Engineer: How does a small helical binder cover a nonpolar patch bordered by lysines and arginines? That is the problem on this BadM/Rrf2 family transcriptional regulator from Spirochaeta thermophila.

The target sequence is MKVPAKVRYGLQALVHLALSHGAGPVSVKEIAEQYGISEKFLEGVFSHLRAAGLVLSTKGKGGGYTLRRPPHRITLREVVTAFEPYVIFPLSHEADEGPDAPIWADLEKHIQVWMEGRSLEELVGLVKRRRGILDYTI

The starting binder is MKFDEEKSKKEILKNLAKVLKTTTIMDKVIQKTYDKVYDYIKEFSDEDKSKFFMNFMDIMDNLSDEELVELAKLVQ

Modelled complex:
Amino acid sequence: MKVPAKVRYGLQALVHLALSHGAGPVSVKEIAEQYGISEKFLEGVFSHLRAAGLVLSTKGKGGGYTLRRPPHRITLREVVTAFEPYVIFPLSHEADEGPDAPIWADLEKHIQVWMEGRSLEELVGLVKRRRGILDYTI
Amino acid sequence: MKFDEEKSKKEILKNLAKVLKTTTIMDKVIQKTYDKVYDYIKEFSDEDKSKFFMNFMDIMDNLSDEELVELAKLVQ
């Protein structure tokens, strides 16, 4: 299974903001330096995250980006659909084509509900556990 | 056919390493390509930058491996 690159970049940016939540705006330069990502490219990522209503920008010195909502109020479904407006199994987009179409539609519905139940806070928790595991074993 | 655990582990690790390397190359090509066009779009409104970014990423996400390699040659 291949996650589109735009979704990967969007999630990376949002997870970083969530890790810094409450510490004020995070600059594009800071994120670019930490992850080795082009500042120009990250401006593109953030332009879309802002248009999607997931982040706020603050101009000027000390400016940058913050999450529009707390991490526990941002769902995985919102992040994915900001980049892929139609999250559909390839087979389910042919819903009127055969006797099995209702089965795929029901499966897609369950996946949508599952994604709605996952939060950016949960993703941050996974990142923290990965960092804690690495720190512990070194 | 007999299951060879050591051969299967090596094959799995080789395939995983190939996937990770391809992802890194794709990311590098995407970012370099975006950087080369940035001067044309840097003065766009925020809305137009977002539209451009999404169109750009849709193109990049739909490139075949062969097309990605050819683009990498052009952005060197």

Analyst: It sets helices 2 and 3 against the site, with nonpolar side chains around target F41 and aspartates opposite target K6, R8 and R50. The structures are predictions, and every change in binding comes from a model's assessment of them, not from measurement.

Engineer: What do the binder replacements Y34→F, F53→E and M54→R do together?

Analyst: Predicted affinity is far lower, with no reliable pose. Binder F53 and M54 normally cover target F41, V45, H48 and F83, so charges here probably carry a high cost of burial.

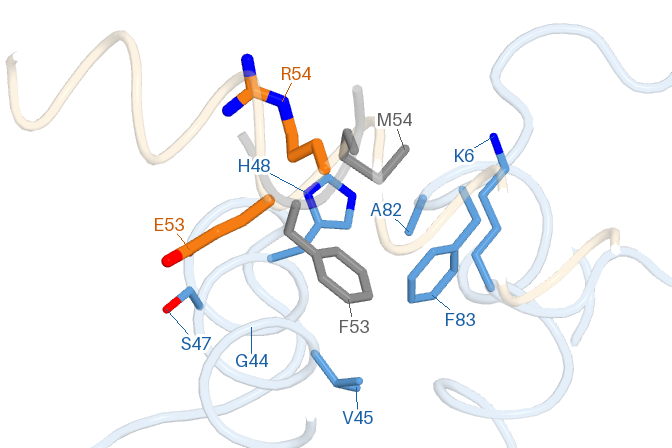
F53→E and M54→R overlaid on the earlier pose near target V45, H48 and F83, with old side chains gray, new ones orange and target residues blue. In every panel, a dashed line is a polar contact in that particular model; only those that persist from model to model count as bonds in the text.

Engineer: And Y34→F with E43→K and N55→F?

Analyst: The predicted effect is strongly positive, making this the running best. Binder F34 keeps tyrosine's contacts with target K40, F41 and G44, while the other two positions make no lasting contact. Binder D61 gains a hydrogen bond to the target K6 backbone, but no single replacement can take the credit.

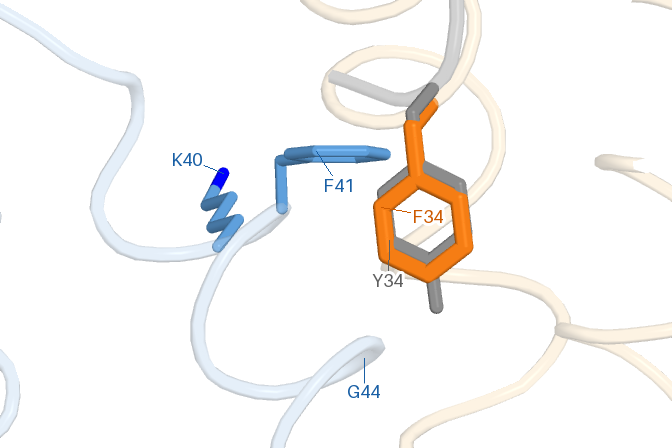
Y34→F beside target K40, F41 and G44.

Engineer: What about E5→K and T22→E in helix 1?

Analyst: That variant is inferior by the score. Neither position holds the target, so the effect looks indirect. Binder D39 gains a salt bridge to target K40, but binder F53 leaves target H48 and the new D61 hydrogen bond disappears.

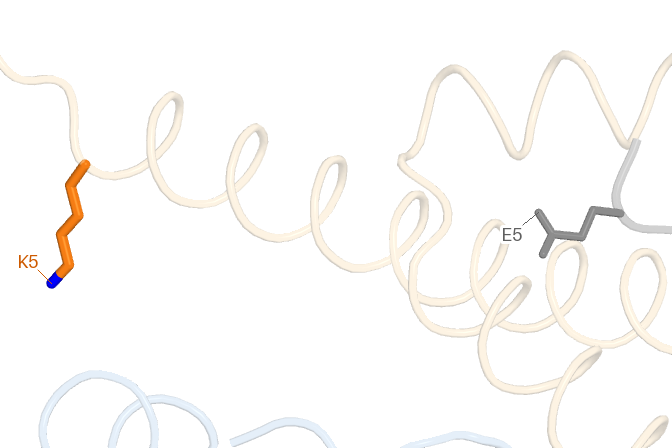
E5→K, with the old binder overlaid on the new pose and no target residue nearby.

Engineer: Suppose F34→Y comes with D61→E.

Analyst: The pair is predicted to be neutral, so the running best stays. The longer E61 forms a salt bridge with target K6 but approaches target E84, a like charge. Binder Y34 loses target G44, while helix 1 picks up target W114. Gains and losses may cancel.

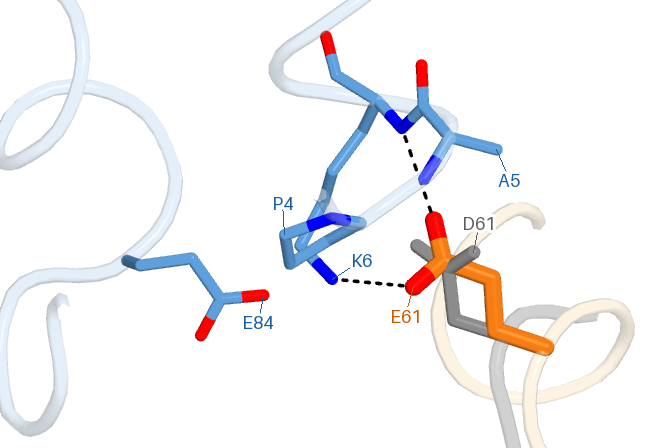
D61→E near target P4, A5, K6 and E84.

Engineer: How does F34→Y fare with M54→L and D65→E?

Analyst: Predicted affinity is lower. Tyrosine again loses target G44, and binder position 65 stays clear of the interface. Methionine spans target K6, H48 and F83, whereas the shorter, branched leucine reaches only H48, which may explain the decline.

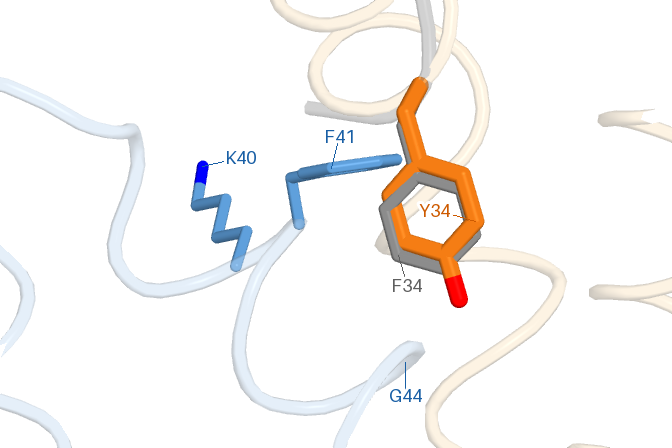
F34→Y beside target K40, F41 and G44.

Engineer: What happens with Y38→P, S50→L and D61→I?

Analyst: They are predicted to be severely deleterious, and the binder cannot be placed with confidence. Proline may distort helix 2 where tyrosine meets target K40. The other new side chains cannot hydrogen-bond to target H48 or the backbone of target A5 and K6.

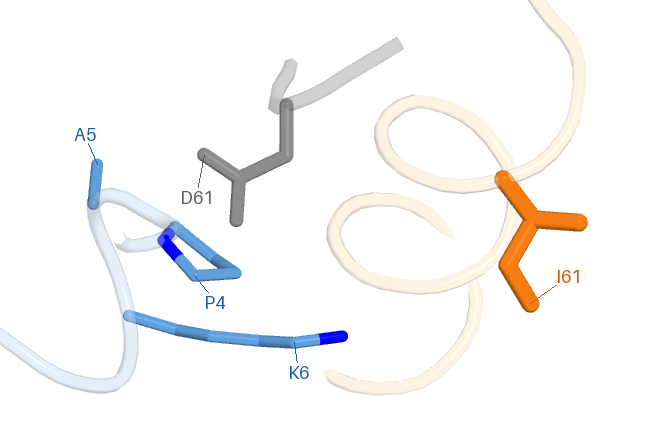
D61→I overlaid on the earlier pose by target P4, A5 and K6.

Engineer: And T22→E with I25→N, in helix 1 and the following loop?

Analyst: This variant is superior by the score and becomes the running best, keeping the earlier three replacements. Neither position has a stable target contact, and binder Q31 even loses some packing against target S38. The contacts do not explain the gain.

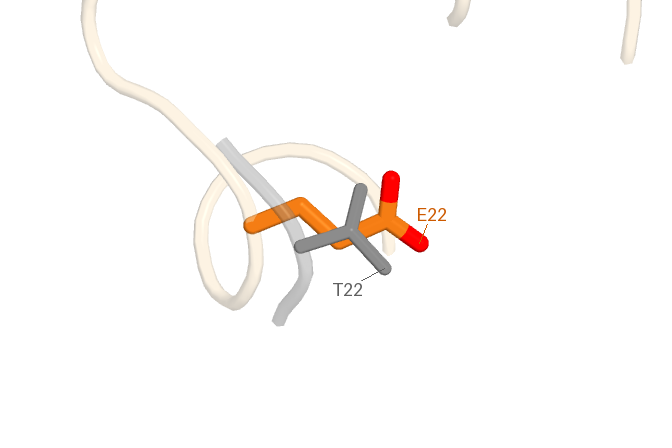
T22→E, with no target residue close enough to show.

Engineer: What do F56→I and M57→F do in helix 3?

Analyst: The predicted effect is strongly negative. Binder position 56 loses its faint contact with target F41. The new F57 still meets target A5, K6 and F41, but the binder shifts and its D61 lets go of target P4 and A5. A rigid ring may fit less easily than flexible methionine.

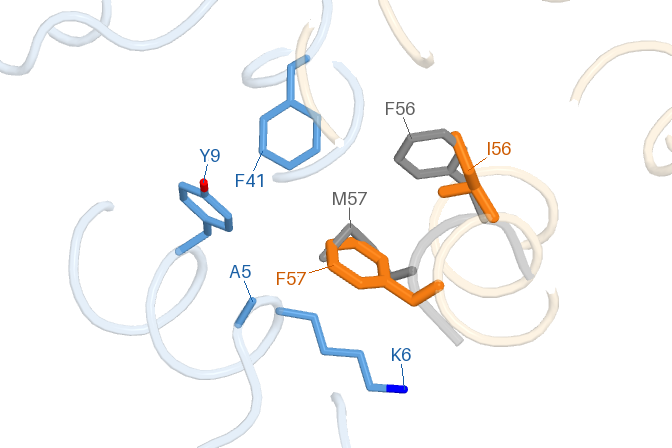
M57→F and F56→I near target A5, K6, Y9 and F41.

Engineer: How about I30→Y, D58→Y and D61→Q?

Analyst: Predicted affinity is much lower, and no dependable pose emerges. Both acids near target K6 are gone, including its salt-bridge partner, binder D58. Tyrosine may also crowd the spot where binder I30 rests on target Y9 and F41.

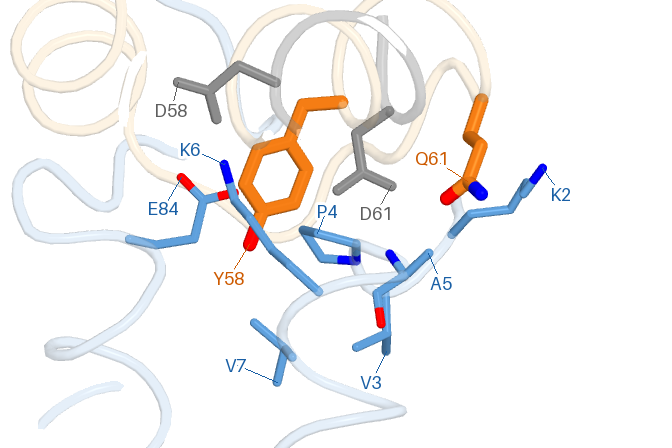
D61→Q and D58→Y overlaid on the earlier pose near target P4, A5, K6 and E84.

Engineer: And I30→A with Y38→R?

Analyst: By the score it is far inferior, with the binding geometry uncertain. Alanine probably leaves a gap against target Y9 and F41, while arginine would bring a positive charge toward target K40.

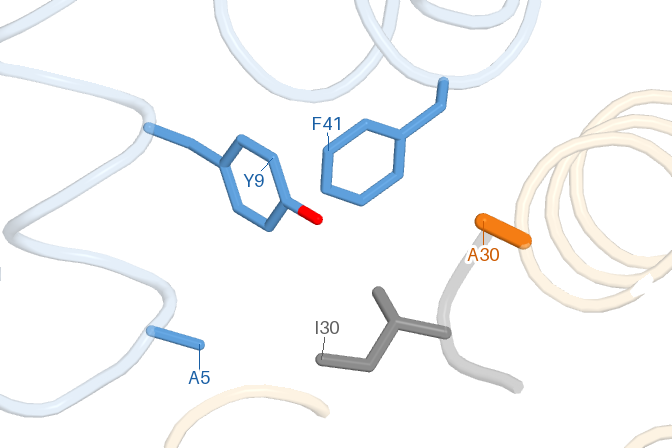
I30→A overlaid on the earlier pose beside target A5, Y9 and F41.

Engineer: What comes of D27→A, F53→W and M57→L?

Analyst: The combination is predicted to be highly deleterious. Binder W53 adds target K6 and F83, and binder L57 adds target Y9. But alanine gives up the salt bridge to target R8 and the hydrogen bond to Y9, and binder Q31 loses its bond to Y9 too. Broader packing apparently does not compensate.

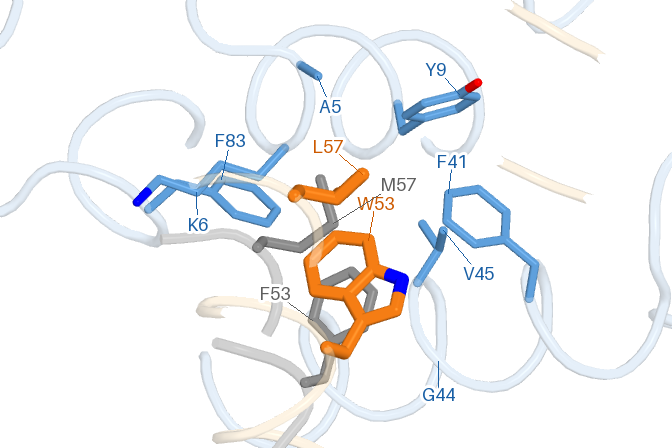
F53→W and M57→L among target K6, Y9, F41, V45 and F83.

Engineer: What about Q31→R and F53→M?

Analyst: Predicted affinity is sharply lower, without a trustworthy pose. Binder Q31 hydrogen-bonds to target Y9 and the S38 backbone, a fit that the longer, charged arginine may not reproduce. Methionine also lacks the flat ring that lies over target G44.

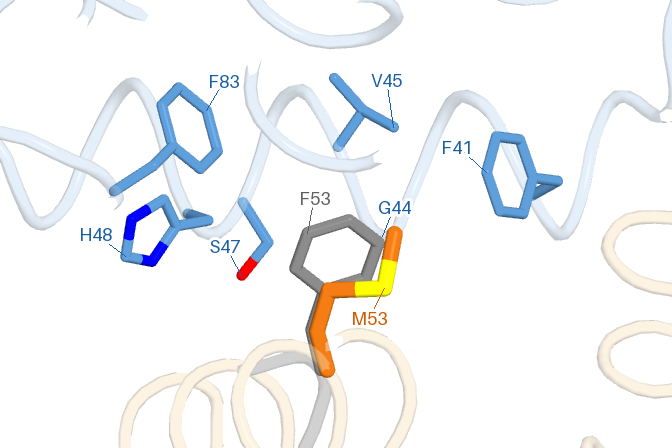
F53→M near target F41, G44, V45 and H48.

Engineer: Suppose D46→Y is paired with D61→I.

Analyst: There is a large negative predicted effect. Binder Y46 contacts target S47 and R50 and hydrogen-bonds to target Y65, but the R50 salt bridge is lost. Binder I61 only grazes target A5, and binder D27 parts from target R8. Losing these polar anchors probably outweighs the new contacts.

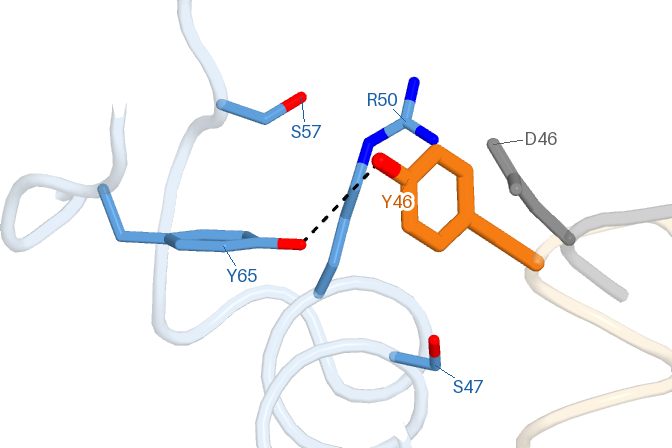
D46→Y near target S47, R50 and Y65.

Engineer: And F53→M with D58→Q and D61→E?

Analyst: Predicted affinity is lower. Binder M53 keeps target F41, G44 and V45 but misses H48. Binder Q58 drops the salt bridge to target K6, and E61 takes it over, again near target E84. With binder Q31 also losing its bond to target Y9, the exchange seems insufficient.

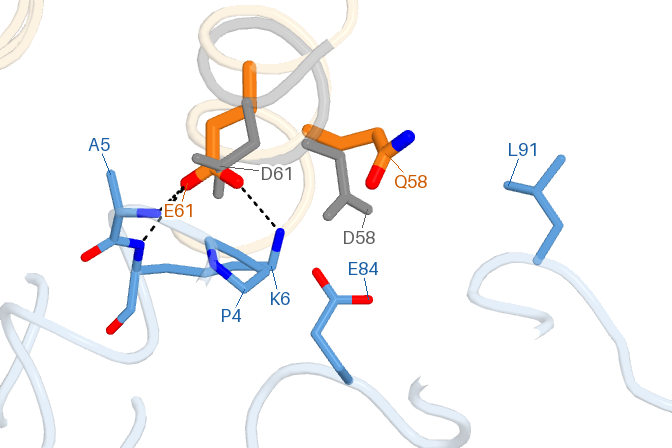
D61→E and D58→Q near target K6 and E84.

Engineer: How do F34→S, D35→Q and D46→N fare?

Analyst: They are markedly inferior by the score, and the model settles on no convincing pose. Serine is probably too small to cover target K40, F41 and G44. The amides remove negative charge beside target K40 and R50, and binder D35's hydrogen bond to target S38 may suffer.

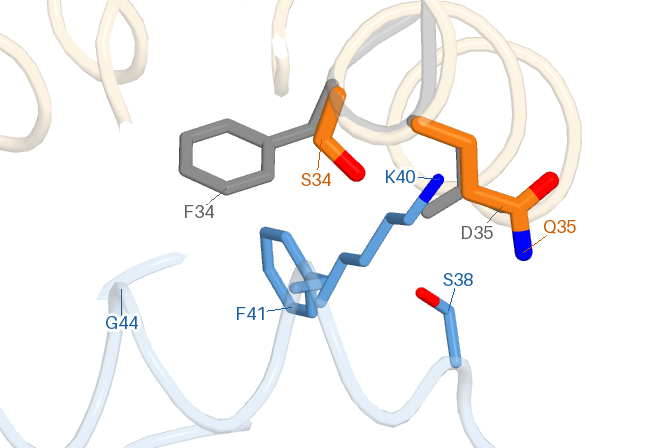
F34→S and D35→Q overlaid on the earlier pose by target S38, K40, F41 and G44.

Engineer: What about F34→L and M54→I?

Analyst: These are predicted to be strongly deleterious. Binder L34 retains only target F41, and I54 only target H48. Binder S50 and F53 lose H48, and the salt bridge to target R50 breaks. Shape and reach seem to matter beyond hydrophobicity.

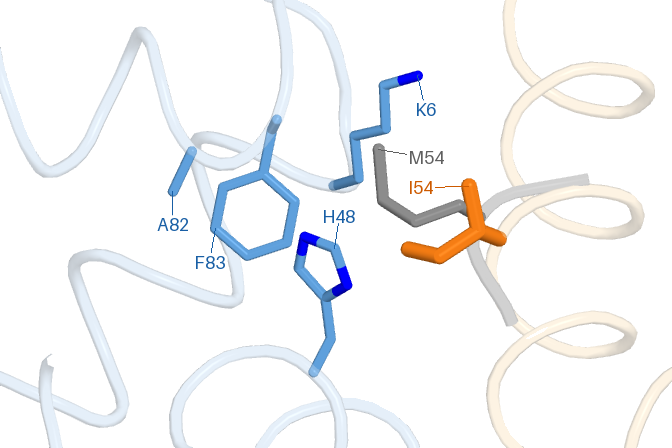
M54→I near target K6, H48, A82 and F83.

Engineer: Which design comes out on top?

Analyst: The one carrying T22→E, I25→N, Y34→F, E43→K and N55→F. Its predicted affinity is far higher than the starting binder's, and its modelled interface is confident.

Its sequence is MKFDEEKSKKEILKNLAKVLKETTNMDKVIQKTFDKVYDYIKKFSDEDKSKFFMFFMDIMDNLSDEELVELAKLVQ

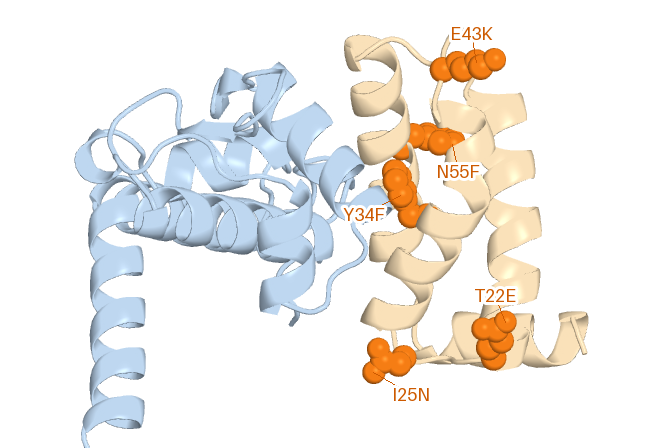
The final complex, with the target pale blue, the binder pale orange and side chains differing from the start as orange spheres.

Engineer: So what does this target want from a binder?

Analyst: The predictions favor a closely fitted nonpolar core: binder I30 against target Y9 and F41, aromatic rings at binder 34 and 53 over target F41 and G44, and flexible methionines at binder 54 and 57 reaching target F83 and A5, respectively.

Around it, they favor binder D27, D46 and D58 paired with target R8, R50 and K6, and an acid at binder 61 meeting the backbone of target A5 and K6. Binder Q31, D35 and S50 supply hydrogen bonds to target Y9, S38 and H48, while binder Y38 covers target K40.

Because replacements come in groups, each preference is an inference. Still, the predictions argue against charging or shrinking the core, putting proline in helix 2, and trading polar anchors for extra packing.